A cysteine sits midway along the helical surface that forms the binding site on this target, a BMERB domain-containing protein from an unclassified Panagrolaimus. The sequence shown may be a single domain. All structures and changes in binding described here are computed predictions, and none has been measured.

Target sequence: MIGRNIEKEILFKLGKETIEWKKDKKVEEWVSIIEQKCSAIRREAVLIHVWLEKYLNDIHADTEYQLRCVLERNEGKDRSQEDVSREAELLEVLVDIMSLKNGMIESGVDPNSLLDTQSSKSSAKTNSSKMKKMKIRLKKLKKKL

Starting minibinder: MSDDDDEKKKKKKLKKYVRIVIKFVDFMDEVEEGSSDPSDDDVIDFAYMAEESLKPIKKYLKQ

Folding the sequences together gives this model.
């Protein structure tokens, strides 16, 4: 809405080739607002990746802890069918975790370049759909825990 | 081959970049209003293209 009025004004002034266009504070503000919006979108994508990596690591640690608890509970004892089934489920979760970690490595998003627009531009282009799929898989894994 | 021809070509290219940025603004307005639900990849790709298009616009404004 607001952009459409500015849009007509910018294209009209550009056609006139006036010095006013180059010095127009509204044009500068328009560029700055859009640049800020683009930067925020790309920064959010990187932050989602950083959050997913942390969440995956937390799930990994929780899964290992739960597996240790099951193994220690059965040390020197006959295993219940429930514990056999739970151990198998936790091992399956670990396999899925390793698959997701490999997928995140392939995504190539570098958290250290979070606010650096040059590196982030290349990485963000390829990874948003993968991050959405990983988020869904992570939620499914959490339900199993 | 005159300096005027180079300036006209430069302005034509600048208008193209301005239109790309304007299309991005329209795209984001539709997303924010709920009229469109594009993938995150589409949003990020368009933001990248808009950001790259802003570079020559900023350069022109500094002249």
């Amino acid at each position: 809405m607001i952009g459409r009025n500015i849009e007509k004004e910018i294209l009209f002034k550009l056609g006139k080739e006036t010095i006013e266009w180059k010095k127009d504070k509204k044009v500068e503000e328009w560029v700055s607002i859009i640049e800020q919006k683009c930067s925020a979108i790309r920064r959010e994508a990187v932050l989602i990746h950083v959050w997913l990596e942390k969440y995956l690591n937390d799930i990994h640690a929780d899964t290992e802890y739960q597996l240790r608890c099951v193994l220690e509970r059965n040390e020197g004892k006959d295993r219940s069918q429930e514990d056999v089934s739970r151990e198998a489920e936790l091992l399956e979760v670990l396999v899925d975790i390793m698959s997701l970690k490999n997928g995140m490595i392939e995504s190539g998003v570098d958290p250290n370049s979070l606010l650096d627009t040059q590196s982030s531009k290349s990485s963000a282009k390829t990874n948003s759909s993968k991050m959405k799929k990983m988020k869904i898989r992570l939620k499914k894994l959490k339900k199993k825990l | 081959m005159s300096d005027d021809d180079d300036e006209k070509k430069k302005k034509k290219k600048l208008k193209k970049y301005v239109r790309i940025v304007i299309k991005f603004v329209d795209f984001m307005d539709e997303v924010e209003e709920g009229s469109s639900d594009p993938s995150d990849d589409d949003v990020i790709d368009f933001a990248y293209m808009a950001e790259e298009s802003l570079k020559p616009i900023k350069k022109y404004l500094k002249q």

The cysteine, target Cys38, lies in a hydrophobic strip with Trp30, Val31, Ile34, Ile41 and Ala45, bordered by the basic Lys37 and Arg42. The binder lays two helices along this strip and reaches a neighbouring patch around target Leu14 and Trp21. Each variant carries changes to the binder and is compared with the working design, the best one up to that point.

With Asp40Glu and Glu51Lys in place, predicted binding falls. Binder Asp40 only grazes target Ser128, whereas Glu51 rests on target Cys38 and forms a salt bridge with Arg42. The variant cannot be placed reliably on the target, so its contacts are unknown, but a lysine facing that arginine would plausibly turn attraction into repulsion. Neither change is kept.

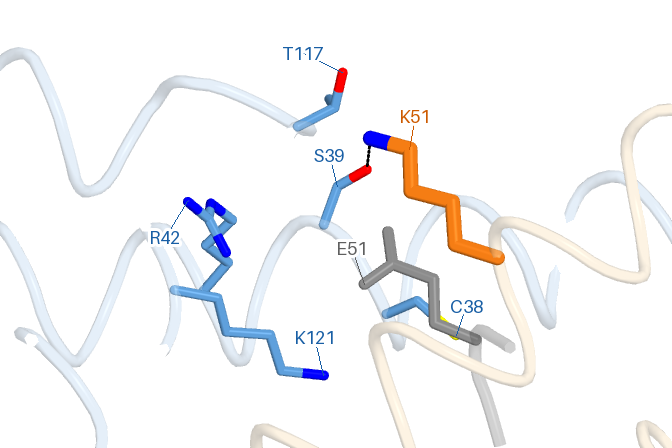
Glu51Lys near target Cys38 and Arg42, with the old side chain in gray, the new one in orange and target residues in blue. In every panel, a dashed line is a polar contact in that particular model; some don't hold up in repeat predictions, and the text doesn't count them.

Swapping in Asp40Met and Ile44Leu is predicted to make a stronger binder. Both original residues make only glancing contact. Now Met40 lies against target Glu44 and Ala45, and Leu44 against target Ile41, Arg42 and Ala45. Better coverage of this end of the strip seems to outweigh the loss of contact between binder Ile22 and target Trp30, and between binder Leu54 and target Glu35. Both changes enter the working design, their separate contributions unknown.

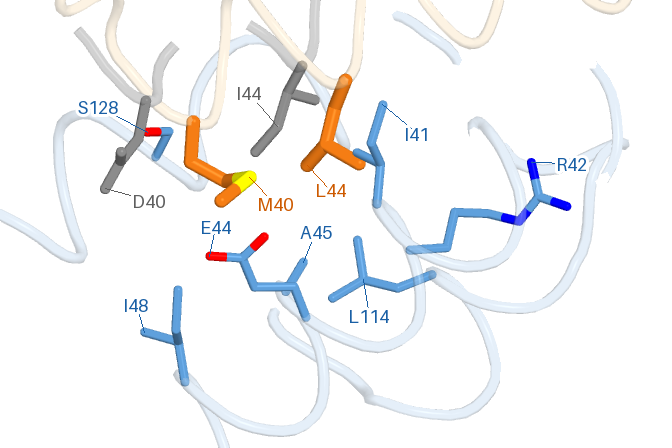
Ile44Leu and Asp40Met with target Ile41, Arg42, Glu44 and Ala45.

The variant with Asp41Ala and Leu44Phe is computed to destabilize binding. Alanine gives up the aspartate's contact with target Ser128. Phenylalanine still meets target Ile41 and Ala45 but no longer Arg42, while binder Met40 and Ala47 leave target Ala45 and Cys38, respectively. The ring may be too bulky to let the helix lie close. The working design stands.

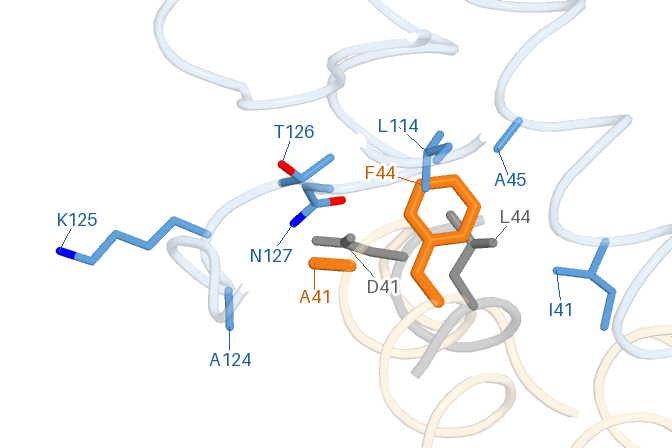
Leu44Phe and Asp41Ala with target Ile41, Ala45 and Asn127.

For Ile22Trp, Asp41Gln and Ala50Trp, modelled binding suffers greatly. In the working design, Ile22 fits against target Glu7 and Leu11, Asp41 meets target Ser128, and Ala50 just reaches target Cys38. No dependable complex emerges for the variant, which is dropped. Crowding by either tryptophan is a reasonable but unconfirmed cause.

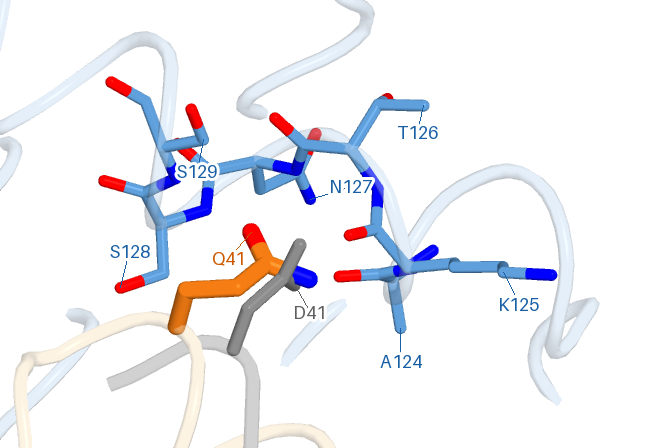
Asp41Gln, overlaid on the working design's pose, near target Asn127, Ser128 and Ser129.

The prediction for Phe24Trp and Leu61Tyr is that binding is sharply down. Binder Phe24 spans target Ile34, Lys37, Cys38 and Ile41, and binder Leu61 sits among target Trp21, Lys22 and Val27. Larger rings may not fit these places, although the variant's position is too uncertain to show this. Both changes are discarded.

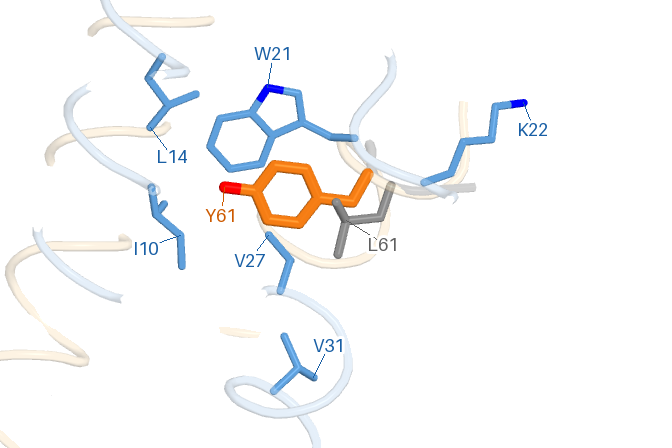
Leu61Tyr with target Trp21, Lys22 and Val27.

Once Leu14Val, Asp41Asn and Glu51Asp are introduced, the predicted interaction remains about as strong. The smaller Val14 leaves target Leu14 and only brushes Trp21, while binder Asn41 gains a hydrogen bond to the backbone of target Asn127. Asp51 preserves both the packing on target Cys38 and the salt bridge to Arg42, suggesting that a shorter acid can serve. Gains and losses may cancel, and the working design is retained.

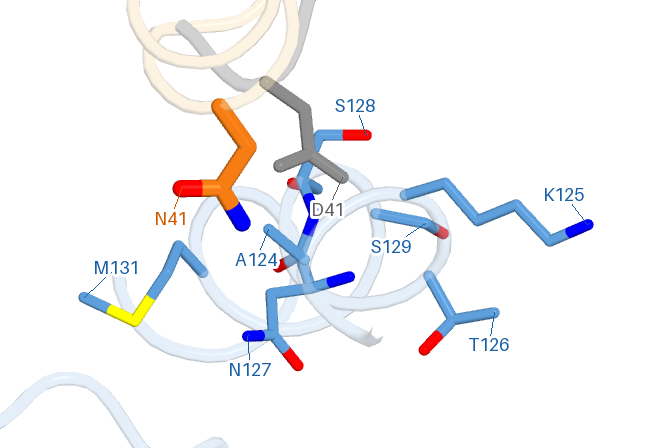
Asp41Asn with target Asn127 and Ser128.

With Pro38Phe and Gln63Lys in place, computed binding falls. Neither residue at binder loop position 38 touches the target consistently, and position 63 skims target Lys22 both before and after. The contacts do not explain the loss, and the pair is set aside.

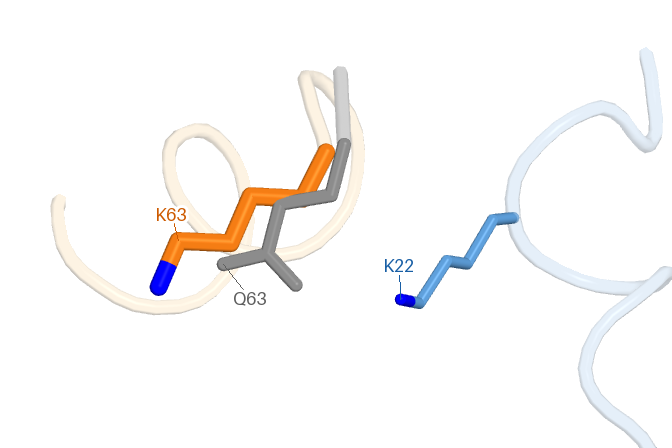
Gln63Lys beside target Lys22.

Swapping in Val18Thr, Val43Leu and Glu51Asp is expected to leave a roughly equal binder. Position 18 stays on target Leu11 and trades target Ile10 for Leu14, with which the binder's own Leu14 loses contact. Leu43 covers target Ile41 as the valine does, and Asp51 again holds target Cys38 and Arg42. The largely conserved interactions fit the level outcome, and nothing is carried forward.

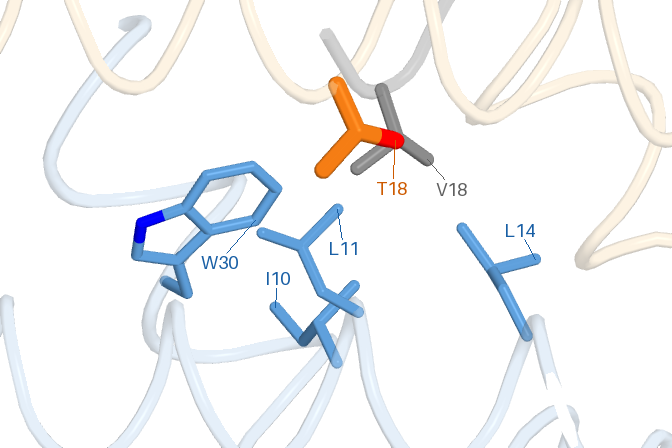
Val18Thr with target Ile10, Leu11, Leu14 and Trp30.

The variant with Ser39Ala and Glu51Gln is predicted to destabilize binding. Ala39 loses the serine's faint contact with target Ser128 and Lys132. Gln51 remains on target Cys38 but offers Arg42 a hydrogen bond in place of a salt bridge, and binder Lys11 also loses its bridge to target Glu17. Since aspartate appears tolerated at 51, the missing charge is a likely cause, though it is not tested alone. The variant is dropped.

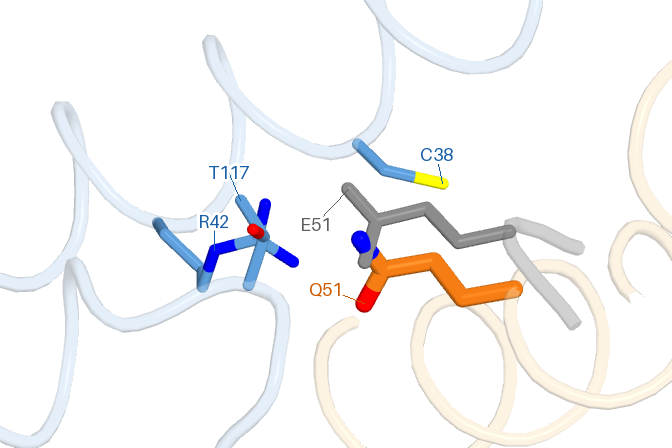
Glu51Gln with target Cys38 and Arg42.

For Val18Ile, Phe27Lys and Val43Leu, modelled binding improves. Where Val18 touches target Ile10 and Leu11, the larger Ile18 settles among target Leu14, Trp21 and Trp30. Position 27 has no lasting contact in either form, and Leu43 stays on target Ile41. Elsewhere, binder Ile22 regains target Trp30 and binder Val25 and Asp29 engage target Lys37, while binder Lys11 and Leu14 lose contacts. Filling the aromatic patch is an attractive explanation, but the changes cannot be credited separately. All three join the working design.

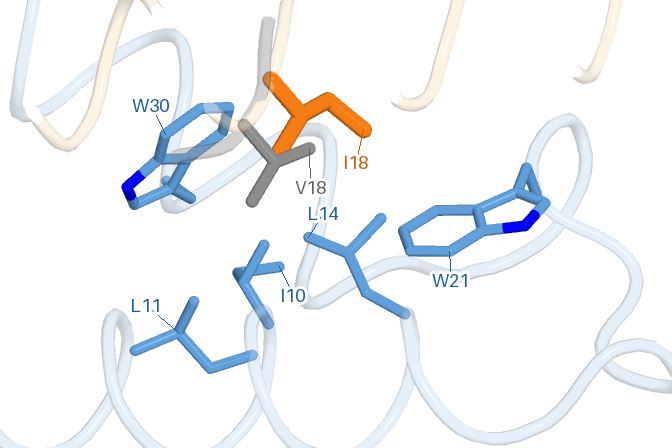
Val18Ile with target Leu14, Trp21 and Trp30.

The prediction for Glu51Met and Leu54His is that binding is far down. Methionine cannot reproduce the salt bridge from Glu51 to target Arg42, and histidine puts a polar ring where Leu54 rests on target Val31 and Ile34. Either could be responsible, as the variant yields no trustworthy arrangement to inspect. Neither is kept.

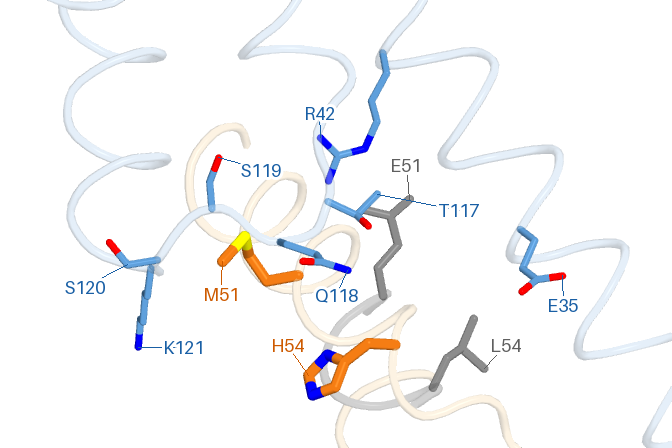
Glu51Met and Leu54His, overlaid on the working design's pose, near target Glu35 and Arg42.

Once Glu32Leu and Leu61Glu are introduced, the computed interaction is essentially unaltered. Leu32 abandons a salt bridge to target Lys37. Position 61 exchanges packing on target Val27 for contact with target Glu28, where a backbone hydrogen bond may offset the close approach of like charges. Both positions seem forgiving, but the working design stays as it is.

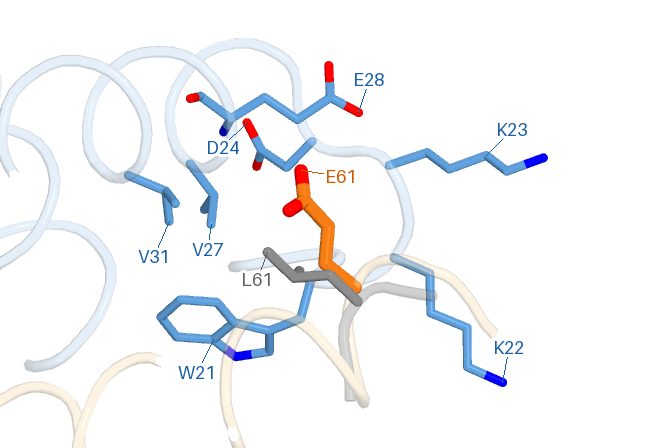
Leu61Glu with target Val27 and Glu28.

With Asp37Ser and Leu54Phe in place, predicted binding falls steeply. Serine removes the charge that pairs binder Asp37 with target Lys135. Phenylalanine is hydrophobic, but its broad ring may fit target Val31 and Ile34 less well than leucine does. The new contacts cannot be assigned with confidence, and the pair is rejected.

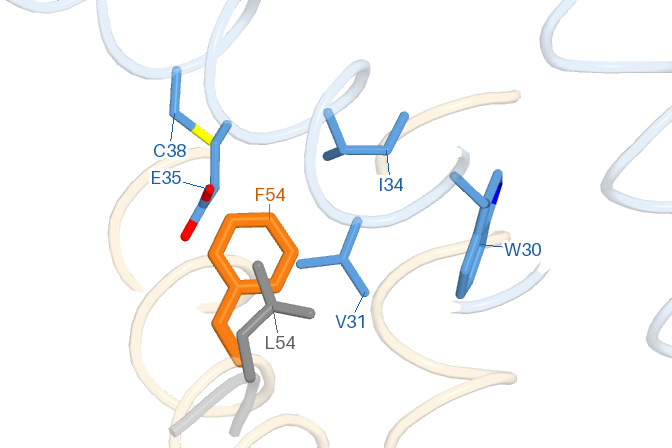
Leu54Phe with target Trp30, Val31 and Ile34.

Swapping in Lys15Ile and Leu54Arg is expected to leave a much weaker binder. Lys15 lies along target Leu14 and makes a salt bridge with Glu17 that isoleucine cannot form. Arg54 would bring a charge against the nonpolar target Val31 and Ile34, probably at a high cost in lost hydration. No reliable placement is found, and the working design stands.

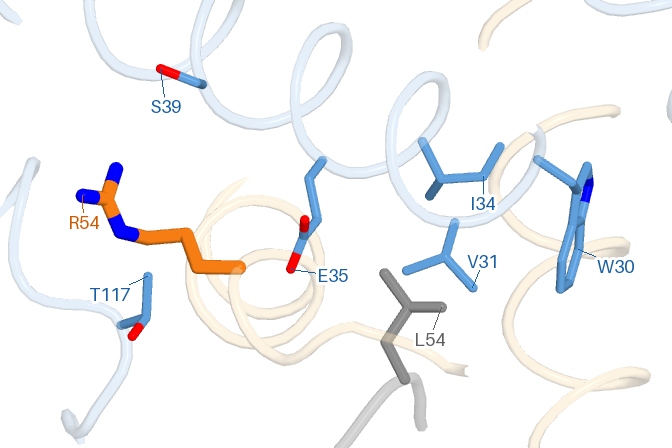
Leu54Arg, overlaid on the working design's pose, near target Val31, Ile34 and Glu35.

The variant with Leu43Ile and Ala47Lys is computed to destabilize binding severely. Position 43 keeps its contact with target Ile41. The small Ala47 sits against target Cys38, whereas Lys47 also reaches target Ile41 and brings its positive charge close to Arg42. Binder Ile18 and Ile22 both come away from target Trp30, so added bulk and repulsion may shift the binder as a whole. Both changes are discarded.

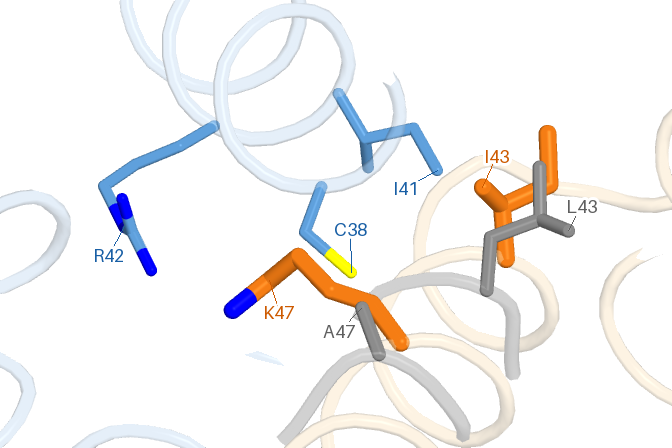
Ala47Lys and Leu43Ile with target Cys38, Ile41 and Arg42.

For Ser39Asp and Asp45Asn, modelled binding improves. Position 39 goes from no regular contact to grazing target Lys132, and position 45 loses a slight touch on target Lys125. Farther away, binder Lys15 gains a hydrogen bond to the backbone of target Lys16, and binder Glu33 a salt bridge to target Arg4. These may contribute, but the local contacts offer little explanation. Both changes pass into the working design.

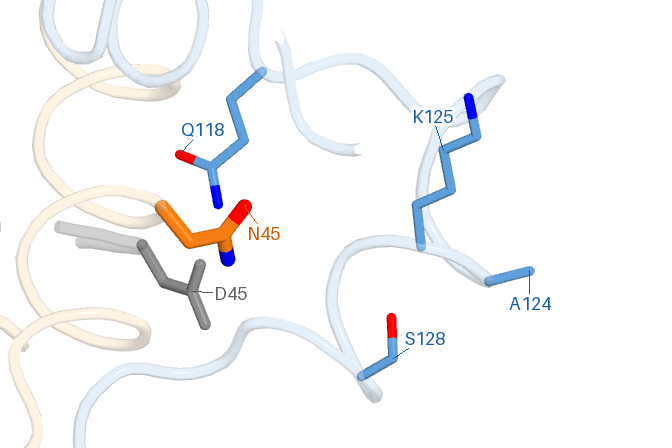
Asp45Asn near target Lys125 and Ser128.

The prediction for Leu54Gln and Tyr60Met is that binding is down by a wide margin. Gln54 still meets target Val31 and Ile34, and Met60 adds target Trp21 to the tyrosine's contact with Lys22. However, binder Ile18 loses target Trp21, binder Ile22 loses target Trp30, and binder Lys15 loses its hydrogen bond. A polar amide probably serves this nonpolar surface poorly even when it touches the same residues. The variant is not adopted.

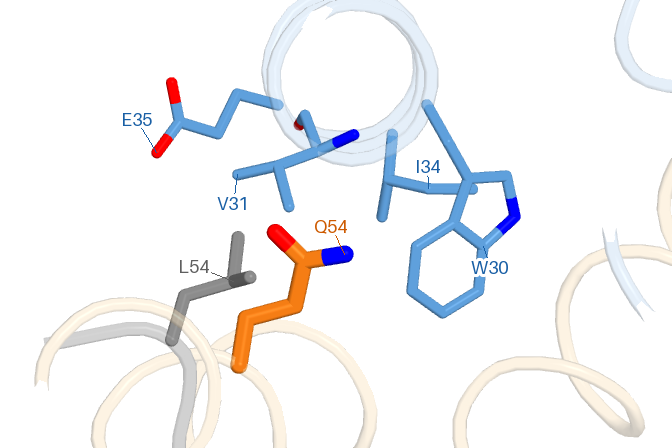
Leu54Gln with target Trp30, Val31, Ile34 and Glu35.

The best design overall carries Val18Ile, Phe27Lys, Ser39Asp, Asp40Met, Val43Leu, Ile44Leu and Asp45Asn. It is predicted to bind far better than the starting design, and its interface is modelled with confidence.

Final sequence: MSDDDDEKKKKKKLKKYIRIVIKFVDKMDEVEEGSSDPDMDDLLNFAYMAEESLKPIKKYLKQ

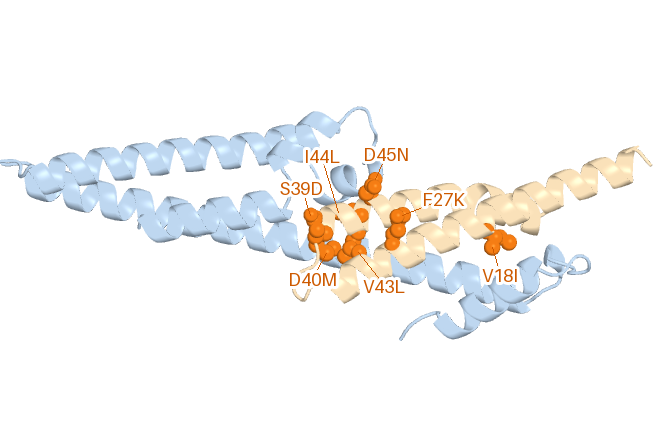
The whole final complex, with the target in pale blue, the binder in pale orange and side chains that differ from the start as orange spheres.

The predictions favor a binder that covers the target's hydrophobic strip with moderately sized, nonpolar side chains. At one end, binder Ile18, Val21 and Ile22 gather around target Trp30, with Ile18 also reaching target Leu14 and Trp21. At the other, binder Met40, Leu43 and Leu44 cover the region of target Ile41 and Ala45. Between them, leucine is favored at binder position 54, against target Val31 and Ile34. Every variant with histidine, phenylalanine, arginine or glutamine there is predicted to bind far worse, although each also carries a second change.

Around target Cys38, the predictions favor a small residue at binder position 47 and an acid at 51, where either glutamate or aspartate pairs with target Arg42. Acids on the first helix also meet target Arg4 and Lys37, though binder positions 32 and 61 appear to allow some freedom. With the caution that no change is tested alone, the features to avoid are positive charge near target Arg42, loss of the acid facing it, polar or aromatic residues at binder position 54, and larger rings at positions that are already closely packed.